A histidine on a loop of the target, a DUF3783 domain-containing protein from Oscillospiraceae, marked the site where a nanobody was modelled. The site also took in nonpolar strand residues and several acidic side chains.

Target sequence: MFMSRKLLLFGFEELPTILAAAAAAGPFGAEVVPVARQDYNKPLAVLAGLDDDPGTVLPFNGGPLGGRMVVLCGLEDQVDRLLPALSQAGIGRDCLKAVLTPHNRTWTAVKLYQELLREHQAMNGR

Starting nanobody: QVQLVESGGGLAQAGGSLRLSCAASGRTISNYAMAWFRQPPGKEREFVAAGSPGGGSTYYADSVKGRFTISRDNAKNTVYLQMNSLKPEDTAVYYCAALLFYPGTSAEEYQYWGQGTQVTVSS

Here is the predicted structure of the unmutated complex.
């Protein structure tokens, strides 16, 4: 399956922040995909458009993640240039980051966020 | 396009020490979590140690905790595994692995792998 370049946005609730992400991602040929909270329990691959949505997952009705997260799809070879661009767009260290992988493609945003949060807190909790 | 090459393996006596190196090329490892896995003879590959991209957080399998130390030198684009108090059960092929942004303990999470280096610990 060919993977188009996408940047999935979680916890981005303000239009200016979404537009800033889009401006940063545009030069890399990447589509910005803002993910609504009701979709936080869908598999990442579905959110990335790599798998069909079977329609069997109930809408997520939990609270917000607690922060922002971005998931890079098909952008692994651009990270050295993309990360500075994201940082200049206001998407820095406070925003958790991951890549879509064969291992995590069936995970939900909630599961991924919690895994990243544990690693981030371990780095900063000393 | 990250290439990883392990070195420093060999024969050690029980109670001895070895230091493994993993040289990365093609891309800097500054944004990568780096990990060591090992495959004992006739067994599945198992997690040994991982470090976060900044080097601030380290994680160890229970069987090596207190004896092994993962470290990195981003200027040399190299990751190390210091293995002290070696035991015969540490005998394995040791693999270096890389994953963008955050470490994991499952081998399936890792994007890039080295070819491995043999460590043999005799009693």
């Amino acid at each position: 399956m060919f993977m188009s370049r996408k940047l999935l946005l979680f916890g981005f609730e303000e239009l200016p922040t979404i537009l800033a992400a889009a401006a940063a991602a545009g030069p890399f040929g990447a589509e910005v995909v803002p993910v609504a909270r009701q979709d936080y329990n869908k598999p990442l691959a579905v959110l990335a458009g790599l798998d069909d949505d079977p329609g069997t997952v109930l809408p997520f009705n939990g609270g917000p993640l607690g922060g922002r997260m971005v998931v890079l799809c098909g952008l692994e070879d651009q990270v050295d240039r993309l990360l500075p661009a994201l940082s200049q767009a206001g998407i820095g260290r406070d925003c958790l980051k991951a890549v879509l992988t064969p291992h995590n493609r069936t995970w939900t945003a909630v599961k991924l966020y919690q895994e990243l949060l544990r690693e981030h807190q371990a780095m900063n909790g000393r | 396009q990250v290439q990883l090459v392990e070195s420093g393996g060999g024969l050690a006596q029980a109670g001895g020490s070895l230091r493994l190196s993993c040289a990365a090329s093609g891309r800097t490892i500054s944004n990568y979590a780096m990990a060591w896995f090992r495959q004992p003879p006739g067994k599945e590959r198992e997690f040994v140690a991982a470090g976060s991209p900044g080097g601030g957080s380290t994680y160890y399998a229970d069987s090596v905790k207190g004896r092994f130390t993962i470290s990195r030198d981003n200027a040399k684009n190299t990751v190390y595994l210091q293995m002290n108090s070696l035991k015969p059960e540490d005998t394995a092929v040791y693999y270096c692995a890389a994953l963008l942004f955050y470490p994991g303990t499952s081998a399936e999470e890792y994007q890039y792998w080295g070819q491995g280096t043999q460590v043999t610990v005799s009693s």

The nanobody's CDR3 placed Leu100, Phe101 and Tyr102 against a patch that included target Val79, Ala98 and Val99, while its Glu109 lay against that histidine, target His103. In CDR1, Arg27 hydrogen-bonded to the backbone of target Glu76 and Asp77. However plausible, all structures and binding effects described here are predictions, not measurements. Every mutation was made in the binder, on the running best.

## Mutant 1: positions 103 and 105

Pro103→Ile with Thr105→Lys, both in CDR3, raised predicted affinity and became the running best. Isoleucine rested against target Glu119 as proline had, while lysine brought a positive charge near target Arg118, where threonine had made no lasting contact. Binder Arg27 also lost its bond to target Asp77. These contacts did not explain the gain, and neither mutation could be credited alone.

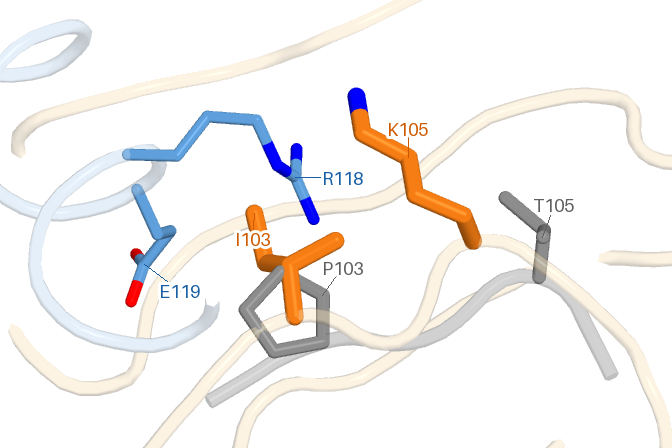
Pro103→Ile and Thr105→Lys beside target Arg118 and Glu119, with old side chains in gray, new ones in orange and target residues in blue. Throughout, dashed lines are the polar contacts of just the one model drawn; a bond that most other predictions lack is treated as absent in the text.

## Mutant 2: position 108

Glu108→Asp in CDR3 was predicted to be harmless but no better, and was not kept. Glutamate had only grazed target His103, whereas the shorter aspartate lay against it and formed a hydrogen bond. An added polar bond may merely replace one to water.

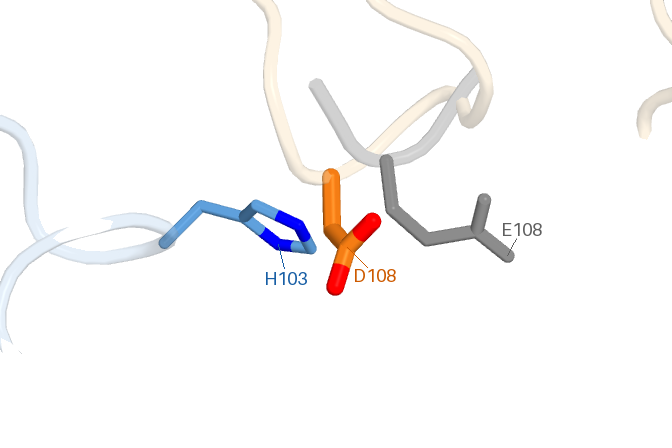
Glu108→Asp beside target His103.

## Mutant 3: position 109

With Glu109→Arg in CDR3, predicted affinity fell sharply. Glutamate had sat against target His103, but arginine only brushed His103 and Trp107, and binder Tyr102 lost contact with target Ala98. A long, positive side chain apparently suited this loop poorly, and glutamate stayed.

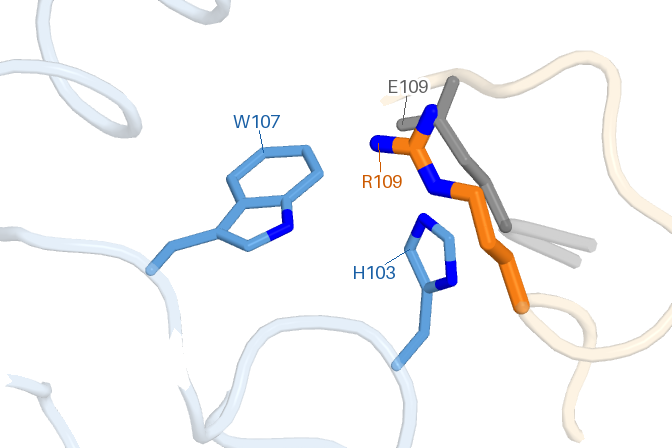
Glu109→Arg near target His103 and Trp107.

## Mutant 4: positions 102 and 106

The CDR3 pair Tyr102→Leu and Ser106→Gly underperformed in silico and was dropped. Tyrosine had touched target Ala98 and Leu116, while leucine touched Leu116 and Glu119. Position 106 had no stable partner in either form. Losing the flat ring may have spoiled the fit, or glycine may have loosened the loop.

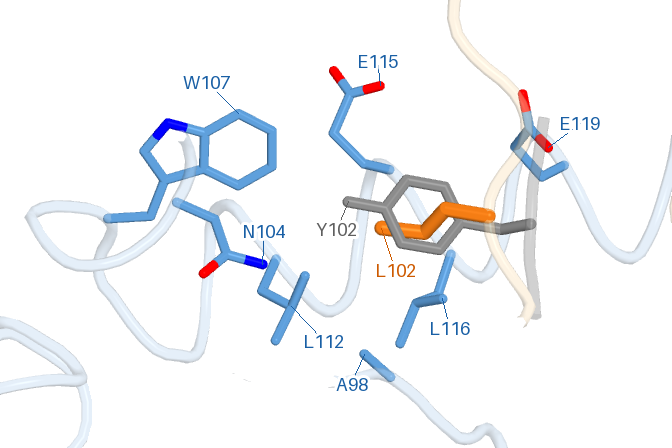
Tyr102→Leu among target residues including Ala98, Leu116 and Glu119.

## Mutant 5: positions 102 and 105

Tyr102→His with Lys105→Ser was predicted to be helpful, and both were carried forward. Histidine kept a ring against target Leu116, though it gave up Ala98. Serine removed the positive charge near target Arg118 and hydrogen-bonded to target Glu115. Nearby, binder Glu108 settled against target His103, and binder Glu109 reached target Trp107 while nearing the like charge of Glu115. Relief of repulsion at 105 was a plausible cause, but the smaller ring could also have contributed.

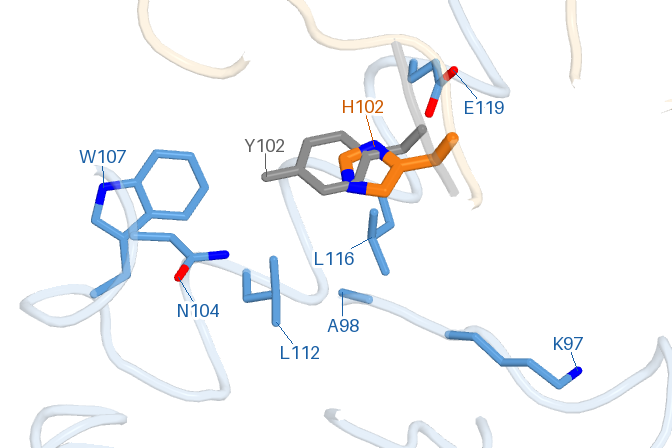
Tyr102→His among target residues including Ala98, Asn104 and Leu116.

## Mutant 6: positions 31 and 112

Asn31→Thr in CDR1 with Tyr112→Arg in CDR3 was predicted to be very harmful and was discarded. Asparagine had touched target Val79 and hydrogen-bonded to Asp80, whereas threonine met Leu83 instead. Tyrosine had bonded to target Glu76, but arginine found no lasting partner despite its complementary charge. Binder Arg27 lost its salt bridge to that glutamate and binder Gln111 its hydrogen bond, suggesting that a polar network had come apart.

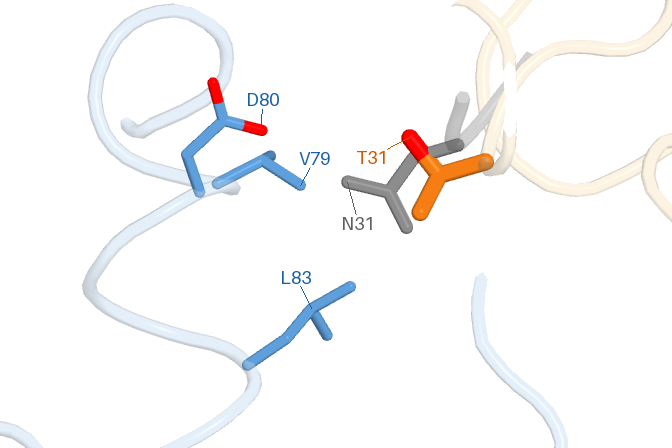
Asn31→Thr beside target Val79, Asp80 and Leu83.

## Mutant 7: position 100

Leu100→Asn in CDR3 lowered predicted affinity steeply, so leucine remained. It had spanned target Glu76, Val79 and Val99, of which asparagine held only Val99. The salt bridge and hydrogen bonds from binder Arg27, Gln111 and Tyr112 to target Glu76 went too, although Arg27 caught its backbone. The two side chains are similar in size, so the likely problem was a polar amide beside nonpolar valines.

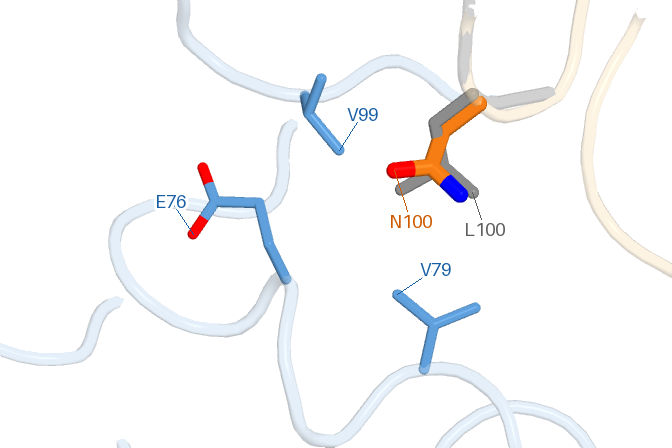
Leu100→Asn beside target Glu76, Val79 and Val99.

## Mutant 8: positions 32 and 104

Tyr32→Arg in CDR1 with Gly104→Asn in CDR3 underperformed badly in silico and was set aside. Tyrosine had hydrogen-bonded to target Glu76, and glycine had skimmed target Glu119. The mutant could not be placed reliably on the target, so there were no new contacts to interpret. Either the loss of tyrosine or crowding at the former glycine might have been responsible.

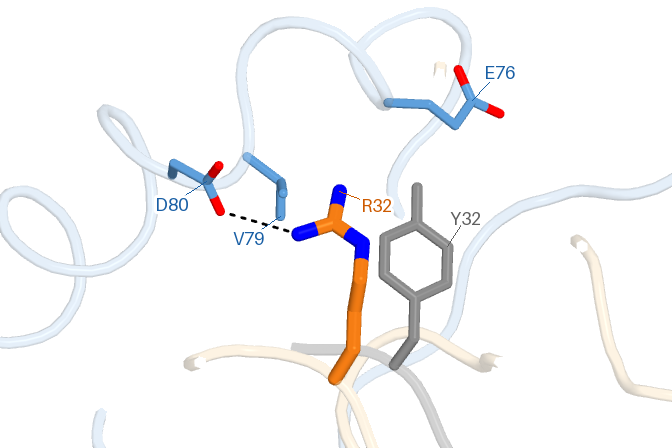
Tyr32→Arg near target Glu76, Val79 and Asp80.

## Mutant 9: position 101

Phe101→Lys in CDR3 was predicted to be severely harmful. The phenyl ring had nestled among target Leu72, Val79, Leu83, Lys97 and Ala98, and with lysine no trustworthy complex emerged. Burying a charge in this largely nonpolar pocket, beside another lysine, was probably too costly. Phenylalanine was retained.

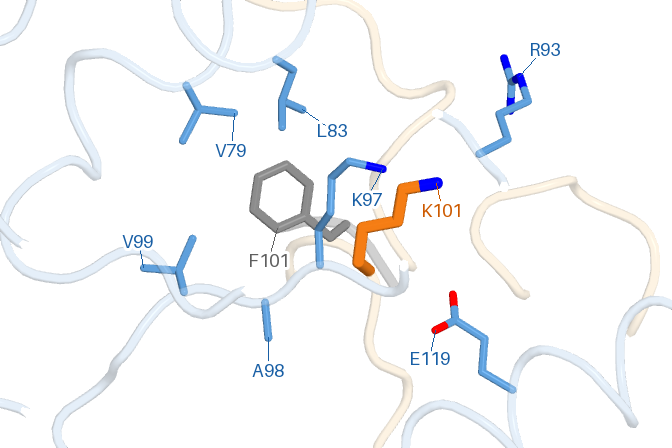
Phe101→Lys among target residues including Val79, Leu83, Lys97 and Ala98.

## Mutant 10: positions 31 and 103

After Asn31→Leu in CDR1 and Ile103→Leu in CDR3, predicted affinity fell, and neither was kept. At 103, leucine reproduced isoleucine's contact and backbone hydrogen bond with target Glu119. At 31, leucine touched target Val79 and Leu83 but could not bond to Asp80, and binder Arg27 lost its salt bridge to target Glu76. The contacts pointed toward position 31, although its effect was not isolated.

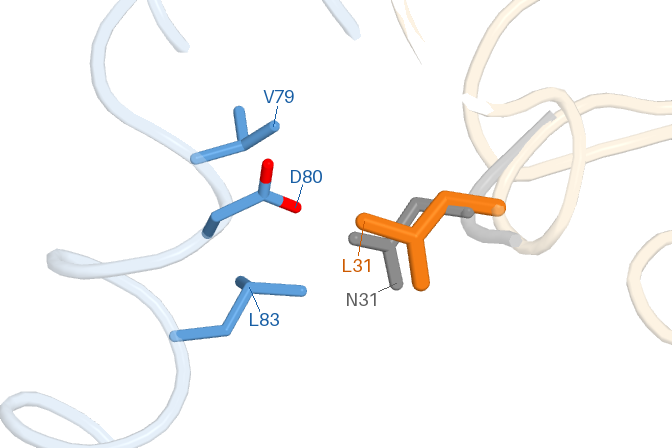
Asn31→Leu beside target Val79, Asp80 and Leu83.

## Mutant 11: positions 109 and 111

Glu109→Thr with Gln111→Asn, both in CDR3, underperformed the running best by a wide margin in silico. Threonine stayed against target His103 but lost Trp107. Asparagine stayed against target Thr101 but lost glutamine's hydrogen bond to Glu76, perhaps for lack of reach. Removing the negative charge near target Glu115 seemingly did not compensate, and the pair was dropped.

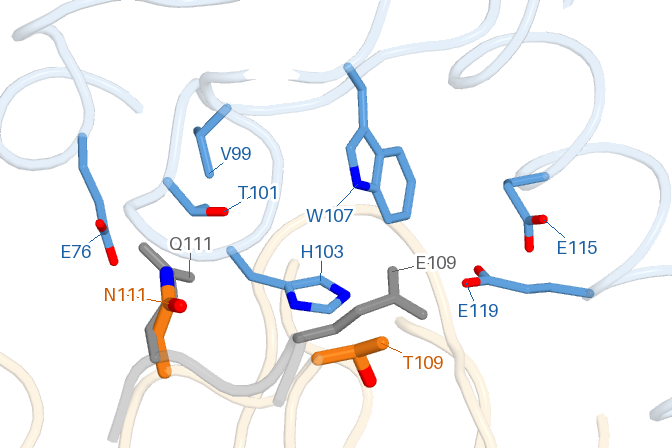
Glu109→Thr and Gln111→Asn with target residues including Glu76, Thr101, His103 and Trp107.

## Mutant 12: positions 27 and 32

The CDR1 mutations Arg27→Asn and Tyr32→Leu were predicted to be harmful together and were not adopted. Arginine had lain along target Glu76 and Asp77, forming a salt bridge with the former, while asparagine made only glancing contact. Leucine lost tyrosine's hydrogen bond to target Glu76, and binder Gln111 and Tyr112 lost theirs. This acidic patch appeared to favor a positive charge and hydrogen-bond donors long enough to reach it.

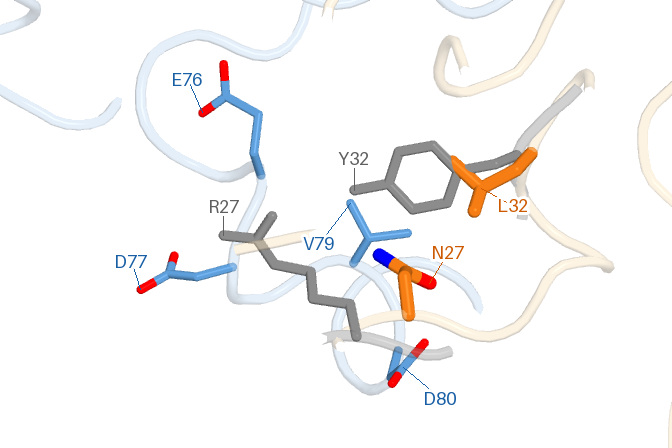
Arg27→Asn and Tyr32→Leu near target Glu76, Asp77, Val79 and Asp80.

## Mutant 13: position 30

Ser30→Asp in CDR1 left predicted affinity about level, and the running best stood. Serine had scarcely reached target Asp80, and aspartate made no persistent contact. The new charge probably sat too far out to matter.

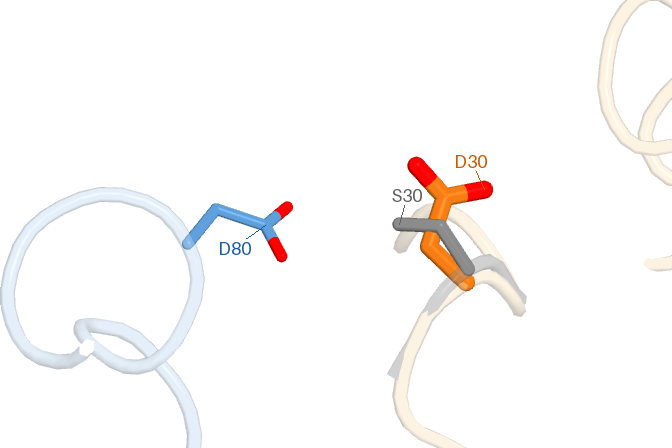
Ser30→Asp near target Asp80.

## Mutant 14: position 58

Thr58→Asn in CDR2 was predicted to be harmless, with no gain to carry forward. A faint contact with target Arg126 disappeared, and binder Tyr59 came to rest on target Ala122. Such small exchanges were consistent with a position on the rim of the interface.

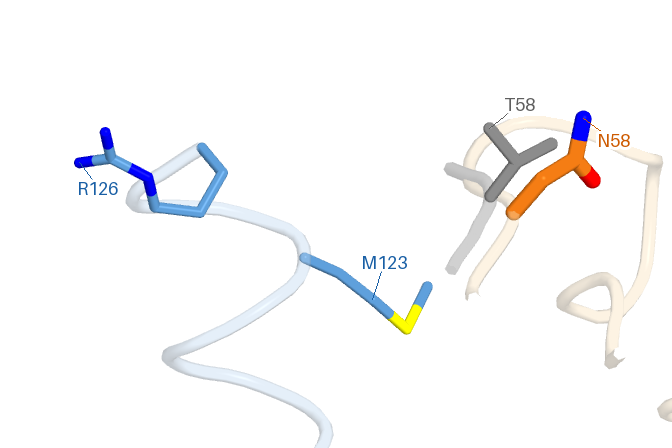
Thr58→Asn near target Met123 and Arg126.

## Mutant 15: position 109

Glu109→Asp outperformed the running best in silico and replaced it. Glutamate had touched target His103 and Trp107 while lying near the like charge of Glu115. Aspartate, one carbon shorter, fitted against target Thr101 and His103, hydrogen-bonding to the threonine and to the histidine's backbone. The nanobody also shifted, and its Arg27 left target Glu76 for Val79, Asp80 and the backbone of Asp77. The gain may have come from the new bonds, reduced repulsion or the shift itself.

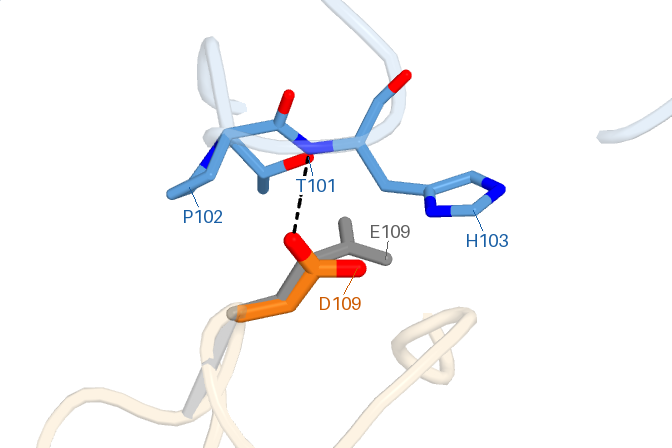
Glu109→Asp beside target Thr101, Pro102 and His103, with the old binder superimposed on the new pose.

## Mutant 16: positions 99 and 109

Leu99→Arg with the reversal Asp109→Glu, both in CDR3, made predicted affinity fall sharply and was rejected. Leucine had covered target Val99 and Thr101, whereas arginine formed a salt bridge with target Glu119. Glutamate lost aspartate's hydrogen bonds and approached the same acidic residue. The nanobody shifted, and its Arg27 lost a salt bridge to target Asp80. The new ion pair apparently could not repay these losses, though the blame could not be divided between the mutations.

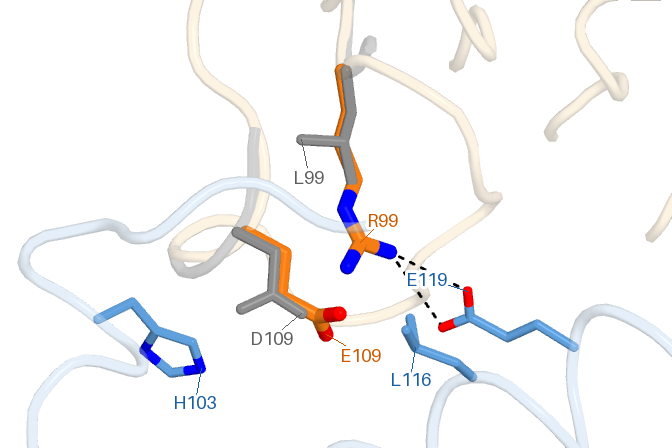
Leu99→Arg and Asp109→Glu near target His103, Leu116 and Glu119, with the old binder superimposed on the new pose.

## The overall best

Mutant 15 was the best design, carrying Tyr102→His, Pro103→Ile, Thr105→Ser and Glu109→Asp relative to the start, all in CDR3. It far outperformed the starting nanobody in silico, and its interface was predicted with confidence.

Final nanobody: QVQLVESGGGLAQAGGSLRLSCAASGRTISNYAMAWFRQPPGKEREFVAAGSPGGGSTYYADSVKGRFTISRDNAKNTVYLQMNSLKPEDTAVYYCAALLFHIGSSAEDYQYWGQGTQVTVSS

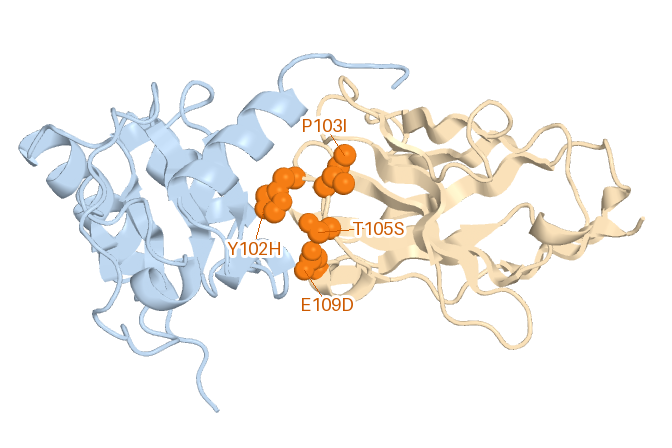
The final complex, with the target in pale blue, the binder in pale orange and side chains that differ from the start as orange spheres.

## What the predictions favored

At the centre, the predictions favored nonpolar binder side chains: Leu100 against target Val79 and Val99, and Phe101 in the pocket lined by target Leu72, Leu83 and Ala98. Binder Leu99 probably belonged with them. Alongside, they favored histidine at 102, isoleucine at 103 and a small, neutral serine at 105, although each arrived as part of a pair.

Around this core, reach seemed to matter as well as charge. The target loop from Thr101 to His103 was best matched by a short acid at binder position 109. The acidic patch of target Glu76, Asp77 and Asp80 was best served by keeping binder Arg27 and the hydrogen-bond donors Asn31, Tyr32, Gln111 and Tyr112, again on evidence from paired mutations. Binder positions 30, 58 and 108 tolerated the substitutions tried without benefit.

The changes to avoid, by these predictions, were polar or charged replacements in the nonpolar core, arginine at 109, and mutations that stripped the acidic patch of its partners.